Side-chain replacements in a minibinder against a YpoC-like protein

The starting design is a helical minibinder of 65 residues, modelled against a YpoC-like domain-containing protein from Paenisporosarcina.

Target: MIRFDAKHAHKEHLSGILSQWSTLKEMIQDAFKLKNKGVHEQMLLGIKLYEDLLVQVSESTSFKPDEIQDYEIIPLNGKERYIFIITNSNRYVASSQLNELFDETIKKIARLRIKSN

Starting binder: MRKMTDREKERLIRRVFGNPRMRRKVIRAFGFPPDDLSKLGMIYDEMMEFSTKSLVLLLRIAAAL

Folding the sequences together gives this model.
């Protein structure tokens, strides 16, 4: 079990990651729409950013892909969703699933942050 | 997991599209409104290009929606 760490989950600690994701998700969507060759690299950056989010709010010093389901903060079916995204990172559907995974994780962070008090 | 032939994939996808509940869930998994049938052509083309493992994962993800 990789536990949620509320001390590192305050908005001040997340603002950089969330700001970068807000910009990047629009760039990814536009890149798929325009069939831009750079979309694969942008998706890899988005995946890394999601991994950084998990580490930021967890009792972990580095991302542990083999233990993805053991992160307390991971959403329902997160392992299968994460594997699908990284395996199909050049596909439009993976970008949709990455955005959903981000949104669900952010909502869960907010919920767990309140309960930790 | 056994590798599906293209014919087997096509048959599976057509079965999914013929099931209104699963069709809606697959469209939603792609980030589109579930009743937007105009997207099925693009979705079909994408699903045909997936590996067997990825296609099965996508369908399991969609079924949970």
């Amino acid at each position: 079990m990789i536990r949620f760490d509320a001390k590192h989950a305050h908005k001040e600690h997340l603002s950089g990651i969330l700001s970068q994701w807000s910009t990047l998700k629009e760039m990814i969507q536009d890149a798929f729409k325009l069939k831009n060759k750079g979309v694969h690299e942008q998706m890899l950056l988005g995946i890394k950013l999601y991994e950084d989010l998990l580490v930021q709010v967890s009792e972990s010093t580095s991302f542990k892909p083999d233990e993805i389901q053991d992160y307390e903060i991971i959403p329902l079916n997160g392992k299968e969703r994460y594997i699908f995204i990284i395996t199909n990172s050049n596909r439009y559907v993976a970008s949709s699933q990455l955005n959903e995974l981000f949104d669900e994780t952010i909502k869960k962070i907010a919920r767990l942050r309140i309960k930790s008090n | 997991m056994r590798k599906m032939t293209d014919r087997e994939k096509e048959r599976l996808i057509r079965r999914v599209f013929g099931n209104p509940r699963m069709r809606r869930k697959v469209i939603r998994a792609f980030g589109f409104p579930p009743d937007d049938l105009s997207k099925l052509g693009m979705i079909y083309d994408e699903m045909m290009e997936f590996s067997t493992k990825s296609l099965v994962l996508l369908l399991r993800i969609a079924a949970a929606l």

The binder sits across two target helices and the loop between them. Its helix 4 lays L57, L58 and I61 against target F84, while binder R60 forms a salt bridge with target E80 and binder S54 hydrogen-bonds to target N88. In the middle, binder E49 and F50 meet target R91. On the other side, binder residues 29 to 32 touch target Y92 and V93 and make backbone hydrogen bonds to target S96 and Q97.

All structures and outcomes here are computed, with no assay behind them. Each mutant is compared with the baseline, meaning the best design so far.

1. S54F puts an aromatic ring in place of the helix 4 serine that hydrogen-bonds to target N88. Predicted binding is sharply reduced. No reliable bound structure emerges, but a likely explanation is that phenylalanine gives up the hydrogen bond and needs much more room.

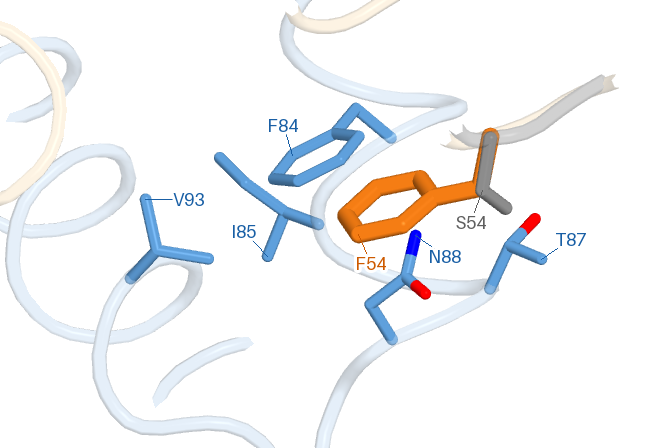
S54F laid onto the baseline pose, with the old side chain gray, the new one orange, and target F84, I85, T87, N88 and V93 blue. Throughout, dashed lines are the polar contacts of just the one model drawn; the text counts only contacts that most of the models share.

2. F30L replaces the helix 2 phenylalanine resting on target V93. This reduces predicted binding and leaves the binder's placement uncertain. Leucine is still hydrophobic, so the ring's size or flat shape probably matters.

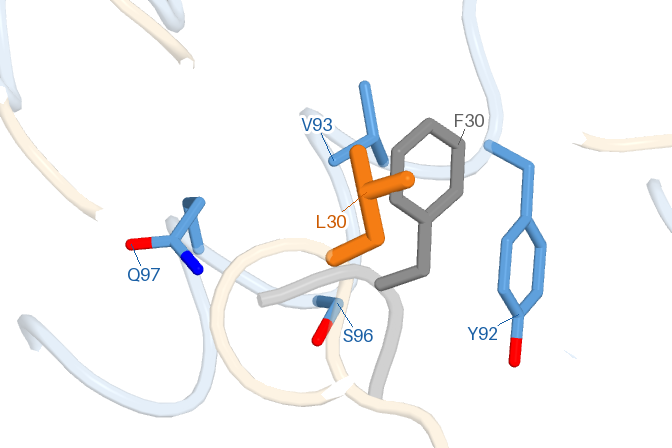
F30L overlaid on the baseline pose beside target Y92, V93, S96 and Q97.

3. F30K swaps the same ring, next to target V93, for lysine. Predicted binding is greatly reduced, again without a dependable pose. A flexible, charged chain is presumably a poor partner for a nonpolar valine.

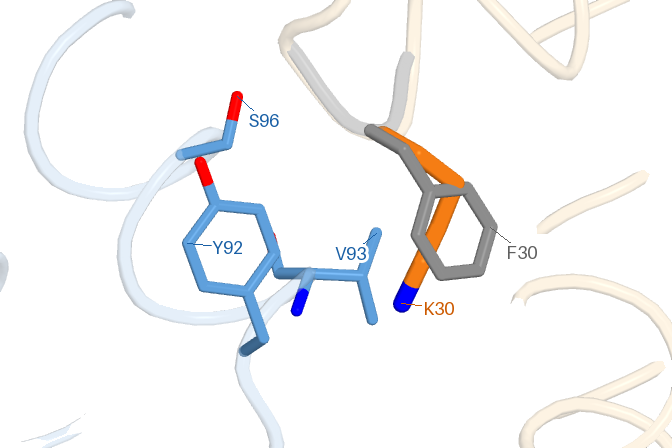
F30K overlaid on the baseline pose near target Y92, V93 and S96.

4. K39Y changes a helix 3 lysine that has no consistent contact with the target. Predicted binding is essentially unchanged, and the starting design remains the baseline. Tyrosine finds no partner either, apparently because the position is too far from the target.

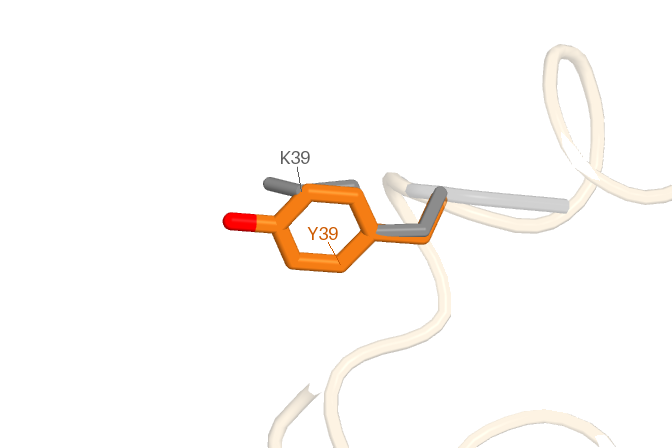
K39Y, with no target residue near enough to draw.

5. M42F replaces a helix 3 methionine that also lacks a lasting target contact. Predicted binding is greatly improved, and this mutant becomes the baseline. The new ring lies against target Y92, which binder F32 already touches. A rigid aromatic side chain probably covers that tyrosine in a way the flexible methionine does not.

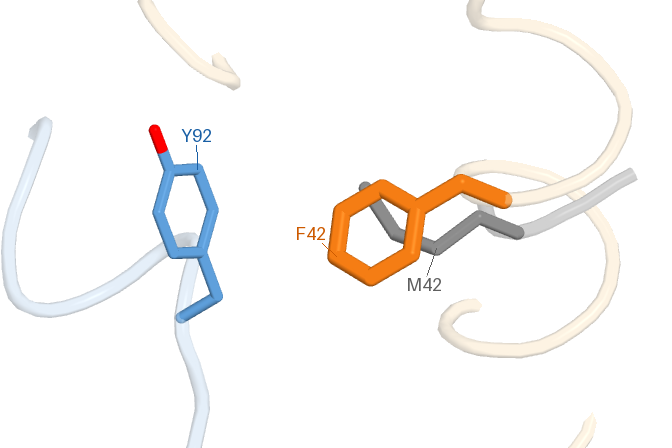
M42F next to target Y92.

6. G31Y adds a large side chain to the loop glycine whose backbone hydrogen-bonds to target S96. The result is strongly reduced predicted binding. Tyrosine touches target S96 and E100, but the backbone bonds from binder positions 29 and 31 to S96 disappear, and one forms from binder F30 instead. Glycine's small size or backbone freedom may be what lets this loop settle into place.

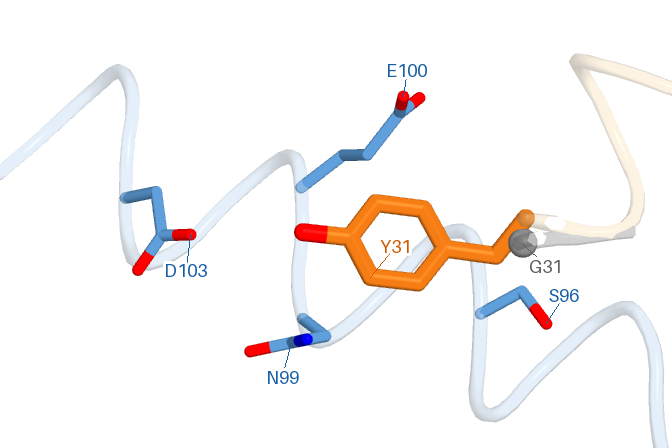
G31Y with target S96, N99, E100 and D103.

7. F30P puts proline where the helix 2 ring meets target V93. Predicted binding is heavily reduced. The binder shifts: proline now touches target Q29, and binder A29 and G31 lose their backbone bonds to the target. New contacts from binder K25, I43 and E46 to target Q97, Y92 and R91, respectively, do not compensate. Besides removing the ring, proline likely distorts the end of the helix.

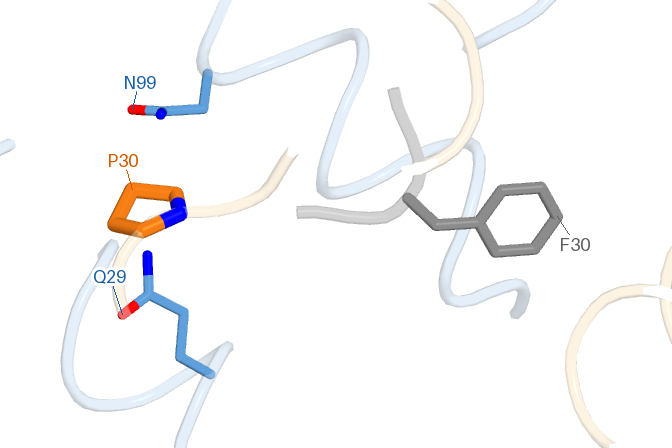
F30P with target Q29 and N99, the earlier binder laid onto the new pose.

8. A29V enlarges the helix 2 alanine whose backbone bonds to target S96 and Q97. Predicted binding improves, so valine joins F42 in the baseline. Both bonds survive, the side chain now rests against target Q97, and binder L57 picks up target I83. The extra methyl groups seem to add packing without disturbing the backbone.

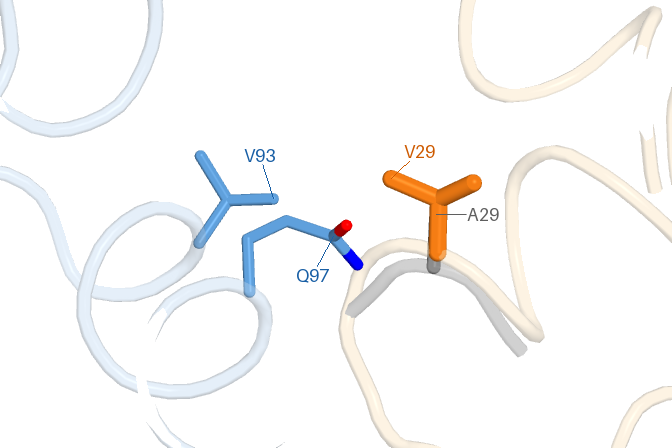
A29V beside target V93 and Q97.

9. F50L trims a loop phenylalanine that touches target F84, N88, R91 and V93. Predicted binding is improved, and the replacement is carried forward. Leucine keeps only the contact with target F84, while binder F30 gains a backbone bond to target S96. The smaller residue may let the neighbouring interface seat better, though the contacts alone do not establish why.

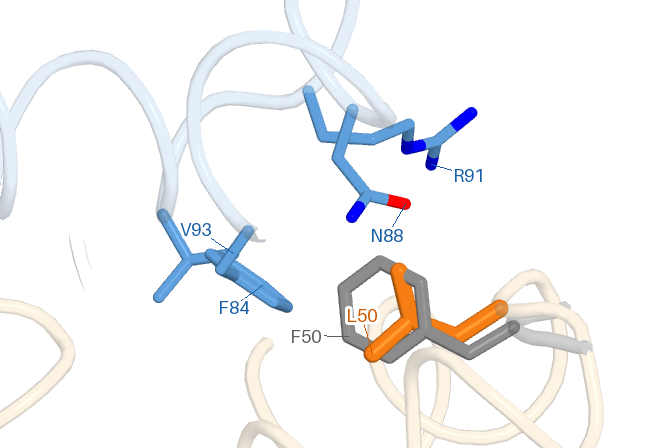
F50L among target F84, N88, R91 and V93.

10. R60H replaces the helix 4 arginine paired with target E80. There is no appreciable change in predicted binding, and arginine stays. Histidine makes no persistent target contact, which suggests that the salt bridge contributes little, as is common for charge pairs exposed to water.

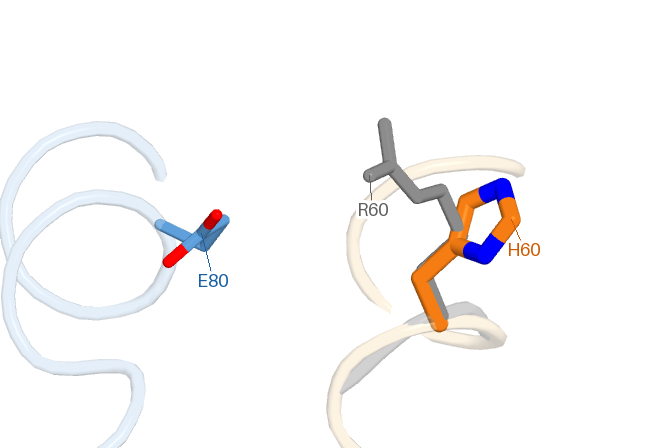
R60H and target E80.

11. S54V exchanges the serine bonded to target N88 for a small, branched hydrophobic residue. Predicted binding is reduced by a wide margin. Valine touches target F84 and N88, but its side chain cannot hydrogen-bond. Binder E49 and L50 gain contacts with target R91, while binder F30, L50 and L57 lose theirs with target S96, F84 and I83, respectively. Together with S54F, this points to a need for the hydroxyl, a very small side chain, or both.

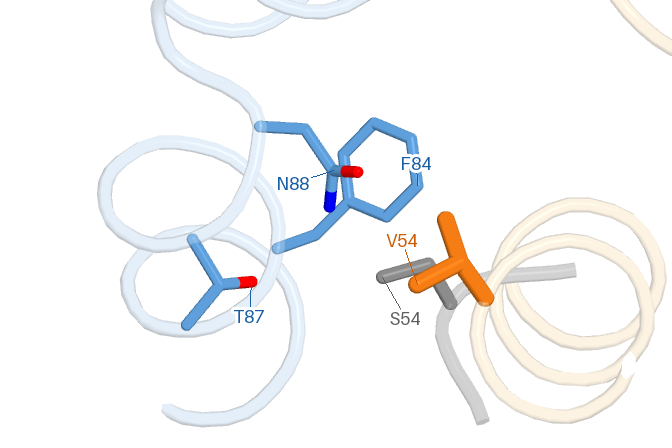
S54V with target F84, T87 and N88.

12. L57K introduces a charge at the helix 4 leucine lying against target E80, I83 and F84. Predicted binding stays about level, and the baseline keeps leucine. Lysine still touches target E80 and F84, though not I83, and binder L50 loses target F84. Its methylene chain can plausibly stand in for leucine, with the charge tolerated near the glutamate.

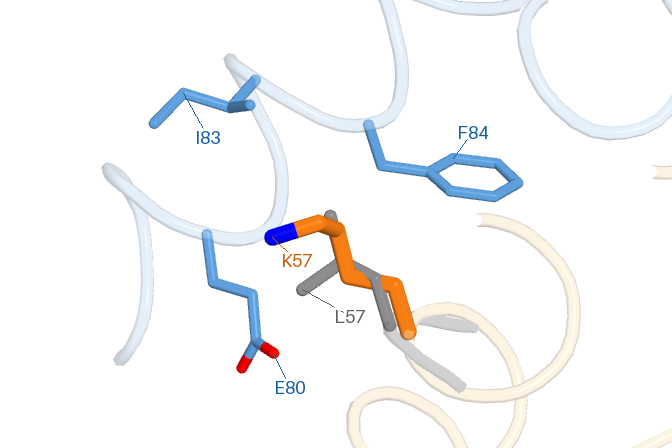
L57K alongside target E80, I83 and F84.

13. L57F places a ring at that same spot over target E80, I83 and F84. Here predicted binding is reduced. Phenylalanine meets target E80, R81 and F84, and binder S54 and L58 gain contacts with target F84 and V93, respectively. However, binder V29 stops packing against target Q97, binder F30 loses its bond to target S96, and binder L50 leaves target F84. The bulk may nudge the whole binder out of its preferred position.

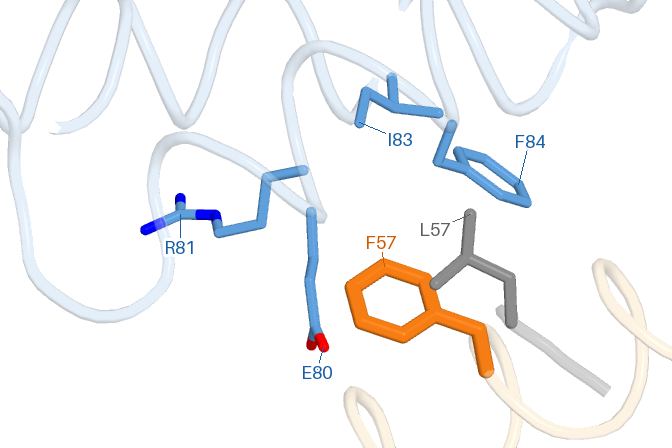
L57F with target E80, R81, I83 and F84.

14. F30R replaces the phenylalanine that now both touches target V93 and bonds through its backbone to target S96. A large reduction in predicted binding follows, with no trustworthy pose to inspect. As with lysine, a charged side chain seems ill suited to this nonpolar contact.

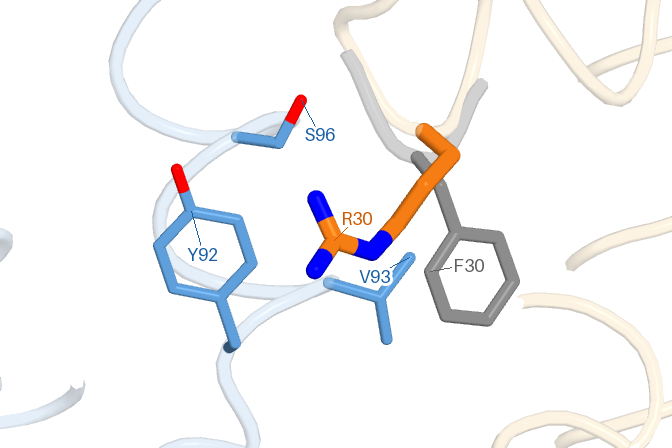
F30R overlaid on the baseline pose near target Y92, V93 and S96.

15. L57Y substitutes tyrosine for the leucine on target E80, I83 and F84. Predicted binding is reduced. Tyrosine retains target I83 and F84 but loses E80. Since both aromatics do worse while lysine is tolerated, this position probably has trouble fitting a broad, rigid ring.

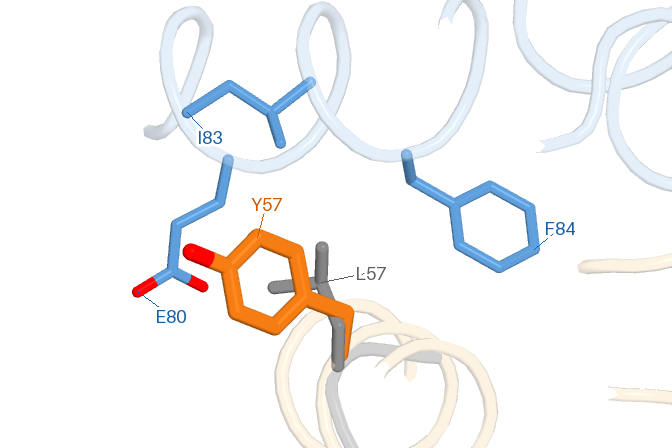
L57Y beside target E80, I83 and F84.

16. L59I changes the branching of a helix 4 leucine with no regular target contact. Predicted binding is effectively unchanged, so the replacement is not kept. Isoleucine also stays off the interface, which likely explains the result, although binder L57 loses its contact with target I83.

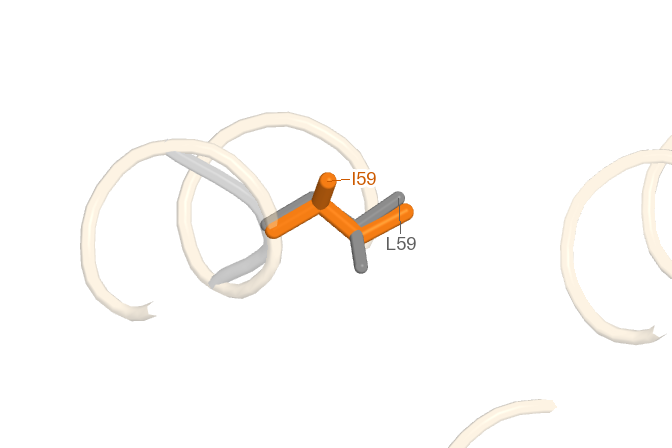
L59I, with no target residue within drawing range.

The best design combines A29V, M42F and F50L. Its predicted binding is greatly improved over the start, and its interface is modelled with confidence. In that model, binder E46 supplies the salt bridge to target R91, while binder E49 still lies against the same arginine.

Final binder: MRKMTDREKERLIRRVFGNPRMRRKVIRVFGFPPDDLSKLGFIYDEMMELSTKSLVLLLRIAAAL

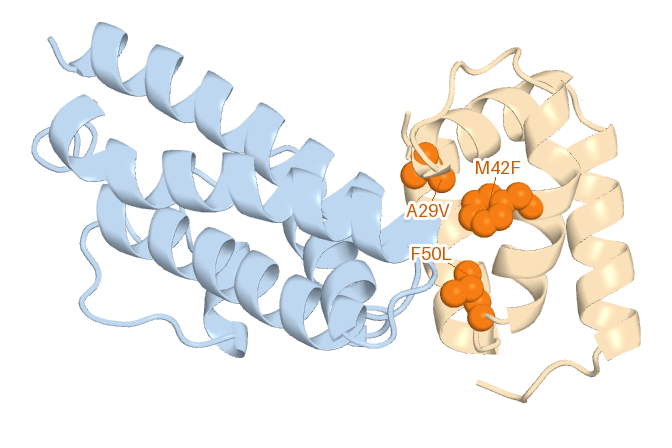
The final complex, with the target pale blue, the binder pale orange, and side chains that differ from the start as orange spheres.

For this target, the predictions favor hydrophobic cover of two patches. Target Y92 and V93 are met by phenylalanines at binder positions 30, 32 and 42, and target F84 by aliphatic side chains at binder positions 50, 57, 58 and 61. Positions 32, 58 and 61 are never varied, so their role rests on modelled contacts alone. Around these patches, the predictions favor compact residues that preserve hydrogen bonds: binder V29 and G31 along target S96 and Q97, and binder S54 at target N88.

On the binder, they argue against giving up the ring at 30, adding bulk at 31, putting larger hydrophobic residues at 54, or using aromatics at 57, and they prefer leucine to phenylalanine at 50. Positions 39, 59 and 60 look more forgiving, on the evidence of one replacement each.